The target is a tautomerase from Actinomycetes.

Target sequence: MPSLQLDIHSELLPPEKQALARAMSEEYSRIMGSDPKLMTIVIRNLPNGSIWHCTDDEPVPGTLLMCDVRVGRDRATRHRLADRLIDLITARTGVGREDIKVEFTQHTGDEMFHPFLGGFNRDWDESEASADP

Starting binder, an 87-residue minibinder: MSRKERLALVRLRMRYARNSIEAAEDHRKKTKKEIKEVKKRMRENGDTPKDKFILKVLEREYRDLLEIKKLKERILKALKKEEKRLQ

This is the structural model for those sequences.
Amino acid sequence: MPSLQLDIHSELLPPEKQALARAMSEEYSRIMGSDPKLMTIVIRNLPNGSIWHCTDDEPVPGTLLMCDVRVGRDRATRHRLADRLIDLITARTGVGREDIKVEFTQHTGDEMFHPFLGGFNRDWDESEASADP
Amino acid sequence: MSRKERLALVRLRMRYARNSIEAAEDHRKKTKKEIKEVKKRMRENGDTPKDKFILKVLEREYRDLLEIKKLKERILKALKKEEKRLQ
Repeated sequence: MPSLQLDIHSELLPPEKQALARAMSEEYSRIMGSDPKLMTIVIRNLPNGSIWHCTDDEPVPGTLLMCDVRVGRDRATRHRLADRLIDLITARTGVGREDIKVEFTQHTGDEMFHPFLGGFNRDWDESEASADP
Repeated sequence: MSRKERLALVRLRMRYARNSIEAAEDHRKKTKKEIKEVKKRMRENGDTPKDKFILKVLEREYRDLLEIKKLKERILKALKKEEKRLQ
């Protein structure tokens, strides 16, 4: 059961956040081969001055997408996901592609707990990618 | 907020609108190509529930990107008028 957390300075209204969350969950499911109904998407509009990307000079305002996912998808697949999620965010917010940092954390299924699953999740495997959505 | 500050904010919002328009158009073209690839696969191999889901996702994204571009173009036009007024 993945969770994606977006921290962004851009102004988004709740319907815009809902539409972005839908798009992100659908792209995730398409690319990562998992059920879109098990995702949690967090979208936080933060006041200016909340998020900073550190540079060789002064820190600059930034945007951060944390992708907490199950292990089992390779680097190329995660690269495609990051590109697509950046595309969705830029299209809907105008934040430049270069200002969006994506970080992945990968876990086994038993590090994810949800009452809907009756407890801990299972590890991801290829059979899930071929299953009906 | 001073006139100078208001002008800077309008210009920032114009930059965001331009970025959105460009990204939406680029993404729409990529999505259209993917739609064609999925439809070809379905013709050659038959419809599967997975391919039907993928196609539904891509077609929704295509429609959404058209609407986003139209919206951002209207917003940019309004911002250009406001910029002119503040200059």

All structures here are computer models, and every effect on binding is predicted from them rather than measured.

## Candidate 1: S20F and V57A

With S20F and V57A in the starting binder, our initial reference, computed binding goes down sharply. In the reference, S20 on the first helix hydrogen-bonds to the target backbone at T90, A91 and G94, while V57 on the second rests against target E26. Phenylalanine may be too bulky here, but the mutant cannot be placed reliably on the target, and neither mutation can be singled out.

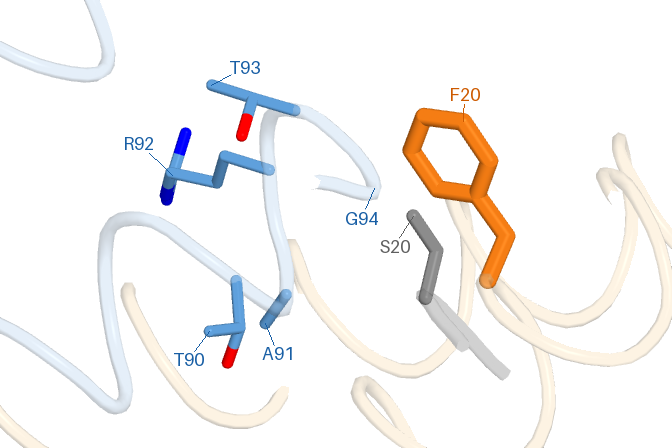
S20F beside target residues T90 to G94, with the old side chain gray, the new one orange and the target blue. The close-ups each come from a single predicted structure, whose polar contacts are dashed; some don't hold up in repeat predictions, and the text doesn't count them.

## Candidate 2: E34N and D64H

Combining E34N with D64H decreases predicted affinity. Binder E34 forms salt bridges with target R30 and R84, as binder D64 does with target R92. Their replacements only graze those arginines, suggesting that negative charge matters in at least one of these places.

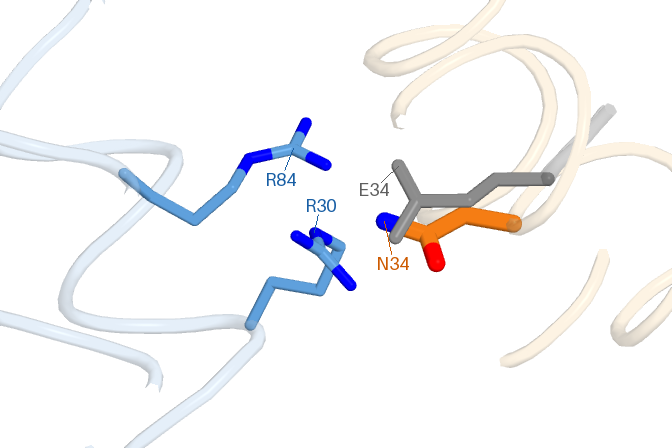
E34N with target R30 and R84.

## Candidate 3: S20M and L58E

S20M together with L58E is predicted to be damaging. Methionine lies against target A91 to G94 but gives up serine's hydrogen bonds. Binder E58 keeps leucine's packing on target R30 and adds salt bridges to R30 and R84, though it also sits near the like-charged target E27. The lost bonds or the repulsion could outweigh the gains.

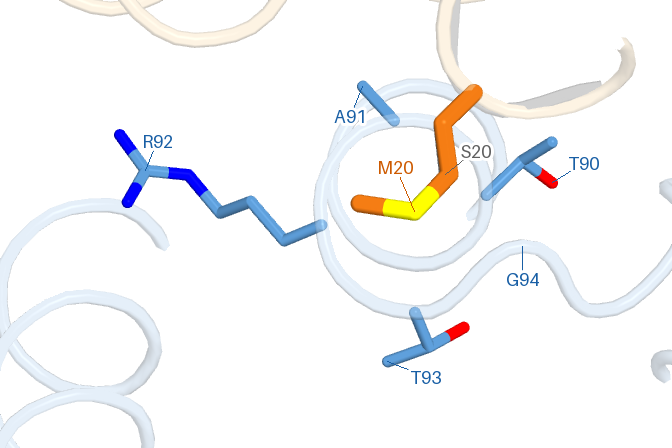
S20M with target residues T90 to G94.

## Candidate 4: F53L

F53L leaves computed binding about level, so the reference stays. On the second helix, binder F53 packs against target S29 and P133, whereas leucine keeps only P133. The aromatic ring appears dispensable.

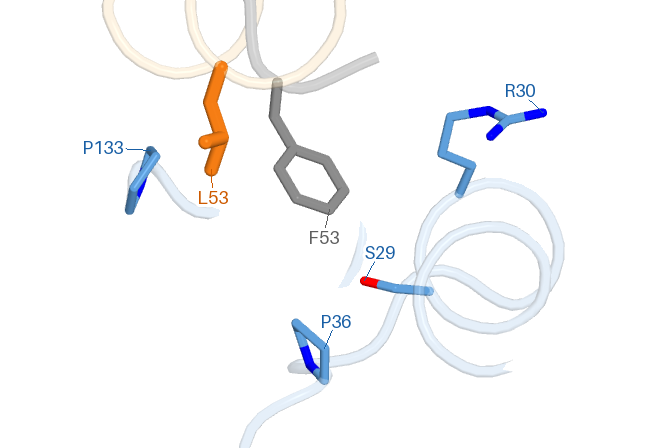
F53L with target S29, R30, P36 and P133.

## Candidate 5: F53I

F53I is predicted to be tolerated, with no clear gain. Isoleucine also lets go of target S29 and holds on to P133. A mid-sized hydrophobic side chain against the proline ring seems sufficient.

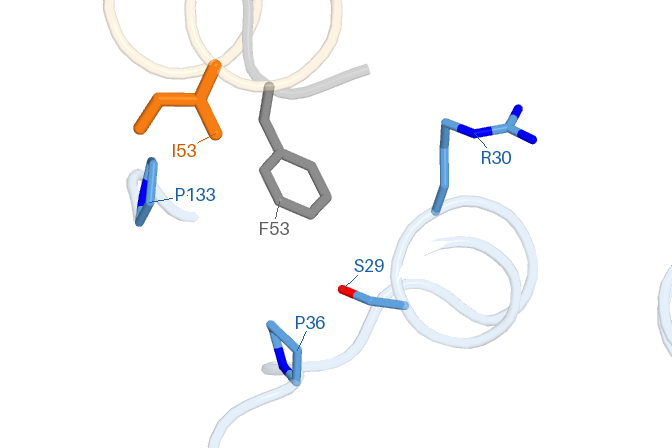
F53I with target S29, R30, P36 and P133.

## Candidate 6: E61D

Predicted affinity hardly moves with E61D. The shorter side chain loses the salt bridge to target R92 and sits near the negative target E27. Either that bridge contributes little, or a new one between binder E34 and target R80 compensates.

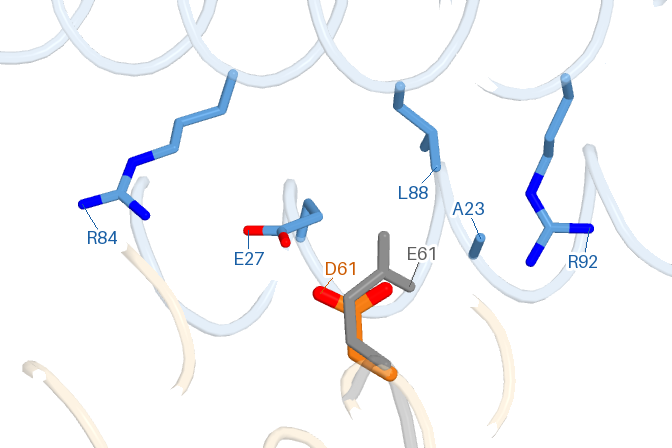
E61D with nearby target residues, including E27, R84 and R92.

## Candidate 7: A23L

A23L makes little difference to computed binding. Binder A23 lies against target T90 and A91, while leucine touches only T90. Nearby, binder Y16 shifts from target G94 to S10 and V95, and binder S20 loses some hydrogen bonds. The extra bulk seems to rearrange the patch without improving it.

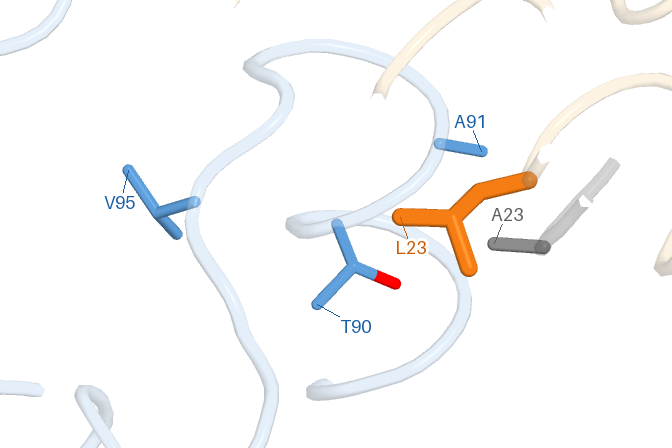
A23L with target T90, A91 and V95.

## Candidate 8: R60W

Computed binding goes down with R60W. Binder R60 forms a salt bridge with target E26 and packs against target R22 despite their shared charge. Tryptophan finds no lasting contact, so the arginine's length and charge probably suit this spot better.

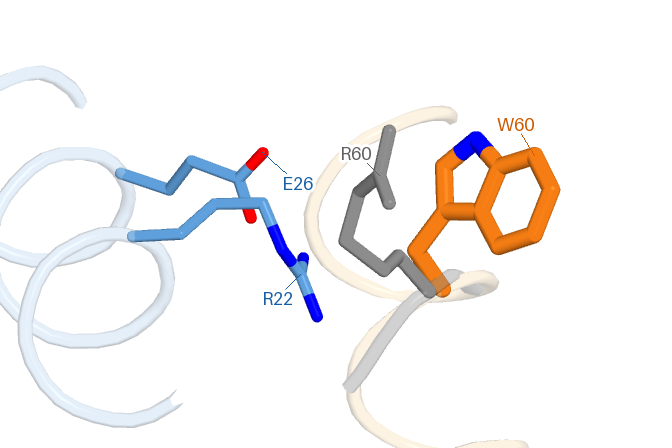
R60W with target R22 and E26.

## Candidate 9: Y16W and S20D

The pair Y16W and S20D is predicted to be severely damaging. In the reference, binder Y16 packs on target G94, and S20 bonds to the same stretch of backbone. Aspartate cannot donate a hydrogen bond to a carbonyl as serine can, and tryptophan needs more room. With no trustworthy model of the complex, both explanations remain guesses.

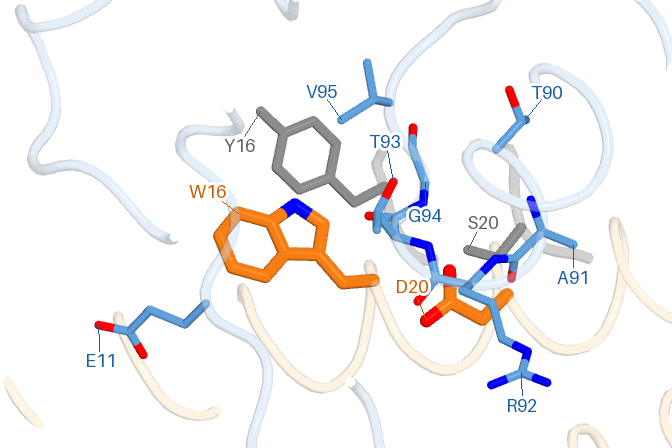
S20D and Y16W with target E11 and T90 to V95.

## Candidate 10: K30E and E61N

Making K30E and E61N together leaves predicted affinity roughly unchanged. Reversing the charge at binder position 30 swaps a salt bridge with target D87 for one with R84. Binder N61 gives up the bridge to target R92 and hydrogen-bonds to target E27. This mixed-charge surface apparently offers alternative partners.

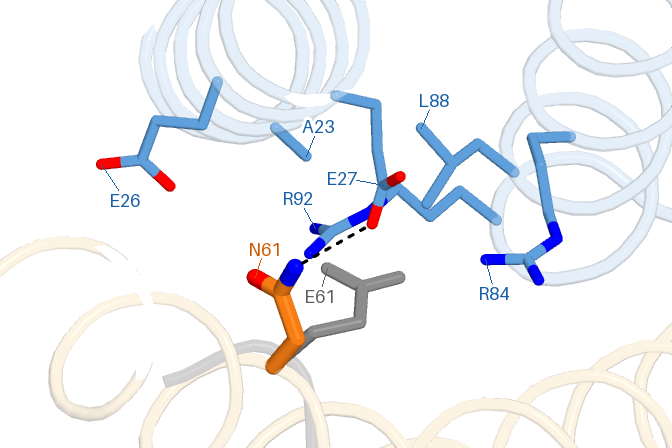
E61N with nearby target residues, including E27, R84 and R92.

## Candidate 11: V38Q

V38Q increases predicted affinity and becomes the new reference. Neither valine nor glutamine at this first-helix position makes steady contact with the target. Elsewhere, binder K72 gains a hydrogen bond to the backbone of target R92, and binder S20 loses its bond to T90. The contacts do not clearly explain the gain.

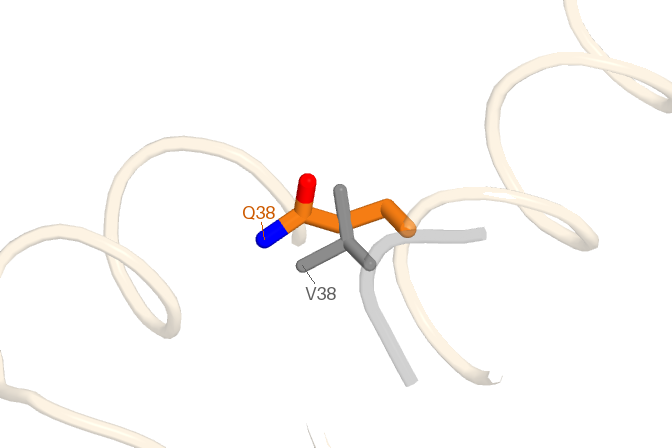
V38Q, with no target residue close enough to draw.

## Candidate 12: F53V and D64E

Adding F53V and D64E to the V38Q reference sends computed binding down. Valine loses phenylalanine's hold on target S29 and P133. Binder E64 bridges to target R22 as well as R92, while binder E61 loses its R92 bridge. Since leucine and isoleucine still reach P133, valine may simply be too short, though D64E could also contribute.

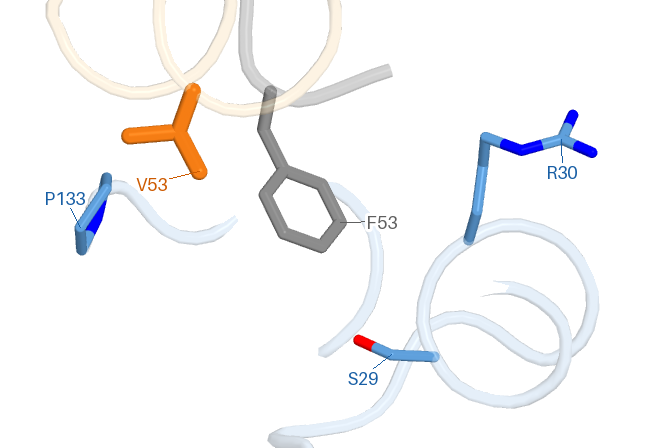
F53V with target S29, R30 and P133.

## Candidate 13: F53W

F53W is predicted to be tolerated, and the reference is unchanged. The larger ring keeps target S29 and P133 and reaches R30 too, but binder E61 loses its bridge to target R92. Once position 53 reaches P133, more size seems to bring no net benefit.

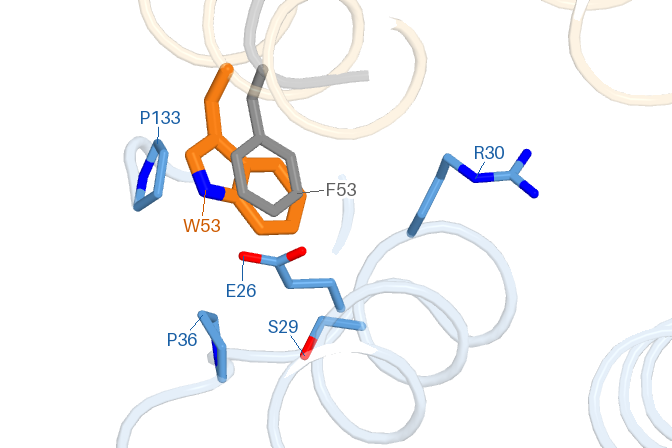
F53W with nearby target residues, including S29, R30 and P133.

## Candidate 14: H27L

With H27L, computed binding goes up substantially, and the mutation joins V38Q in the reference. On the first helix, binder H27 packs on and hydrogen-bonds to target D87. Leucine drops those bonds and nestles against target R84, D87 and L88. Binder T31 also gains a hydrogen bond to R84, and binder E61 moves its salt bridge from R92 to R84. Although this patch looks charged, L88 and the carbon stem of R84 offer a greasy surface, and covering it plausibly drives the gain.

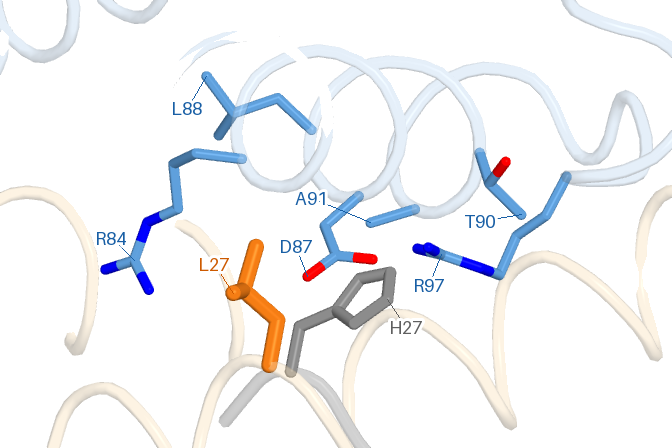
H27L with nearby target residues, including R84, D87 and L88.

## Candidate 15: L27Q and L58A

Predicted affinity decreases when L27Q and L58A are introduced. Glutamine hydrogen-bonds to target T90 and the D87 backbone but no longer packs on R84 or L88. Alanine loses the contact that binder L58 makes with target R30, and several neighboring polar contacts also go. The result fits a preference for hydrophobic packing, without showing which leucine matters more.

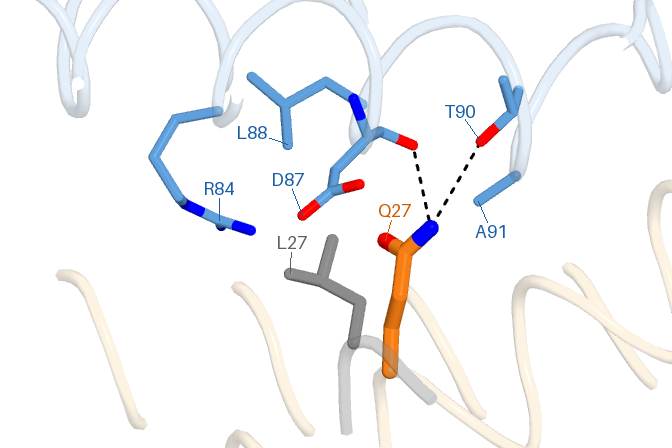
L27Q with target R84, D87, L88, T90 and A91.

## Candidate 16: V57Y

V57Y is predicted to be damaging. Tyrosine keeps valine's contact with target E26 and extends to R30, but binder F53 loses its packing on target S29. Losing S29 costs little in earlier candidates, so the cause is uncertain; the large ring may crowd this area.

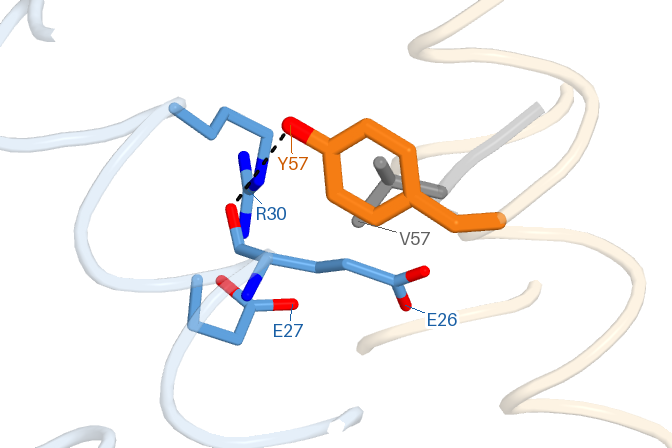
V57Y with target E26, E27 and R30.

## Candidate 17: T31V and K50R

Together, T31V and K50R are predicted to be advantageous, and both are kept. Valine gives up threonine's hydrogen bond to target R84 and only brushes that residue. In the reference, binder K50 makes just glancing contacts, whereas arginine hydrogen-bonds to the side chain of target S29 and the backbones of S29 and A129. Its broad guanidinium group is a plausible source of the gain, but neither mutation is tested alone.

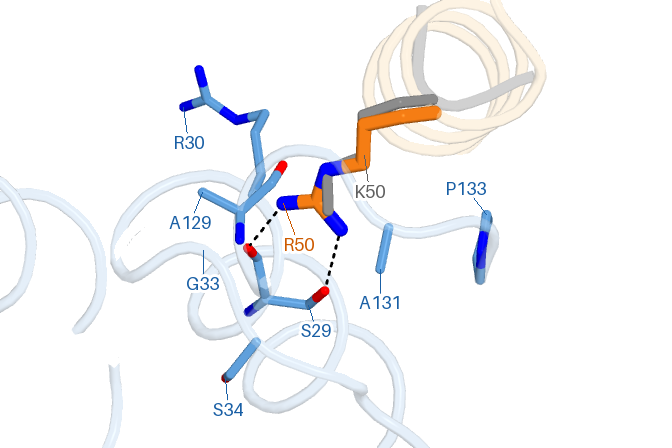
K50R with nearby target residues, including S29 and A129.

## What this target wants

The best design carries H27L, T31V, V38Q and K50R. Its computed binding is far stronger than the starting binder's, and its interface is modelled with confidence.

Final sequence: MSRKERLALVRLRMRYARNSIEAAEDLRKKVKKEIKEQKKRMRENGDTPRDKFILKVLEREYRDLLEIKKLKERILKALKKEEKRLQ

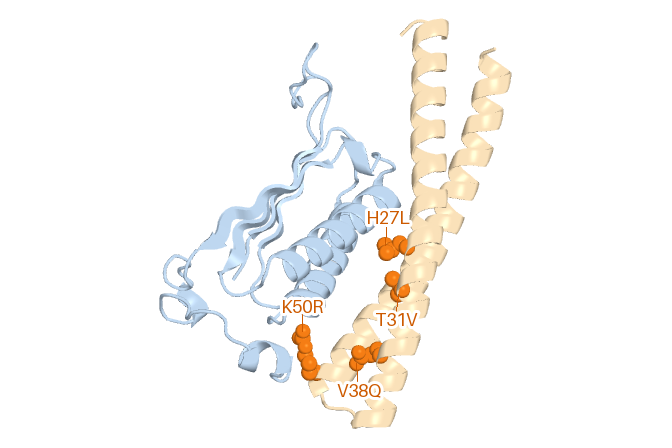
The final complex, with the target pale blue, the binder pale orange and the mutated side chains as orange spheres.

On the binder's first helix, the predictions most clearly favor leucine at 27, against target R84, D87 and L88. They also support keeping serine at 20, which works alongside binder Y16 and N19 around target G94. Every candidate replacing it fares worse, though each carries another mutation. Glutamine at 38 is favored for unclear reasons.

On the second helix, the predictions favor a hydrophobic residue at 53 long enough to reach target P133, valine over tyrosine at 57, and probably leucine at 58 against target R30. Arginine at 50, paired with valine at 31, adds hydrogen bonds to target S29 and A129.

Among the charges, the models favor keeping binder R60 opposite target E26, and probably binder E34 and D64 opposite the target's arginines, while binder positions 30 and 61 appear more forgiving. The changes to avoid are bulky or acidic residues at 20, large aromatics at 57 or 60, and trading the packing at 27 for hydrogen bonds.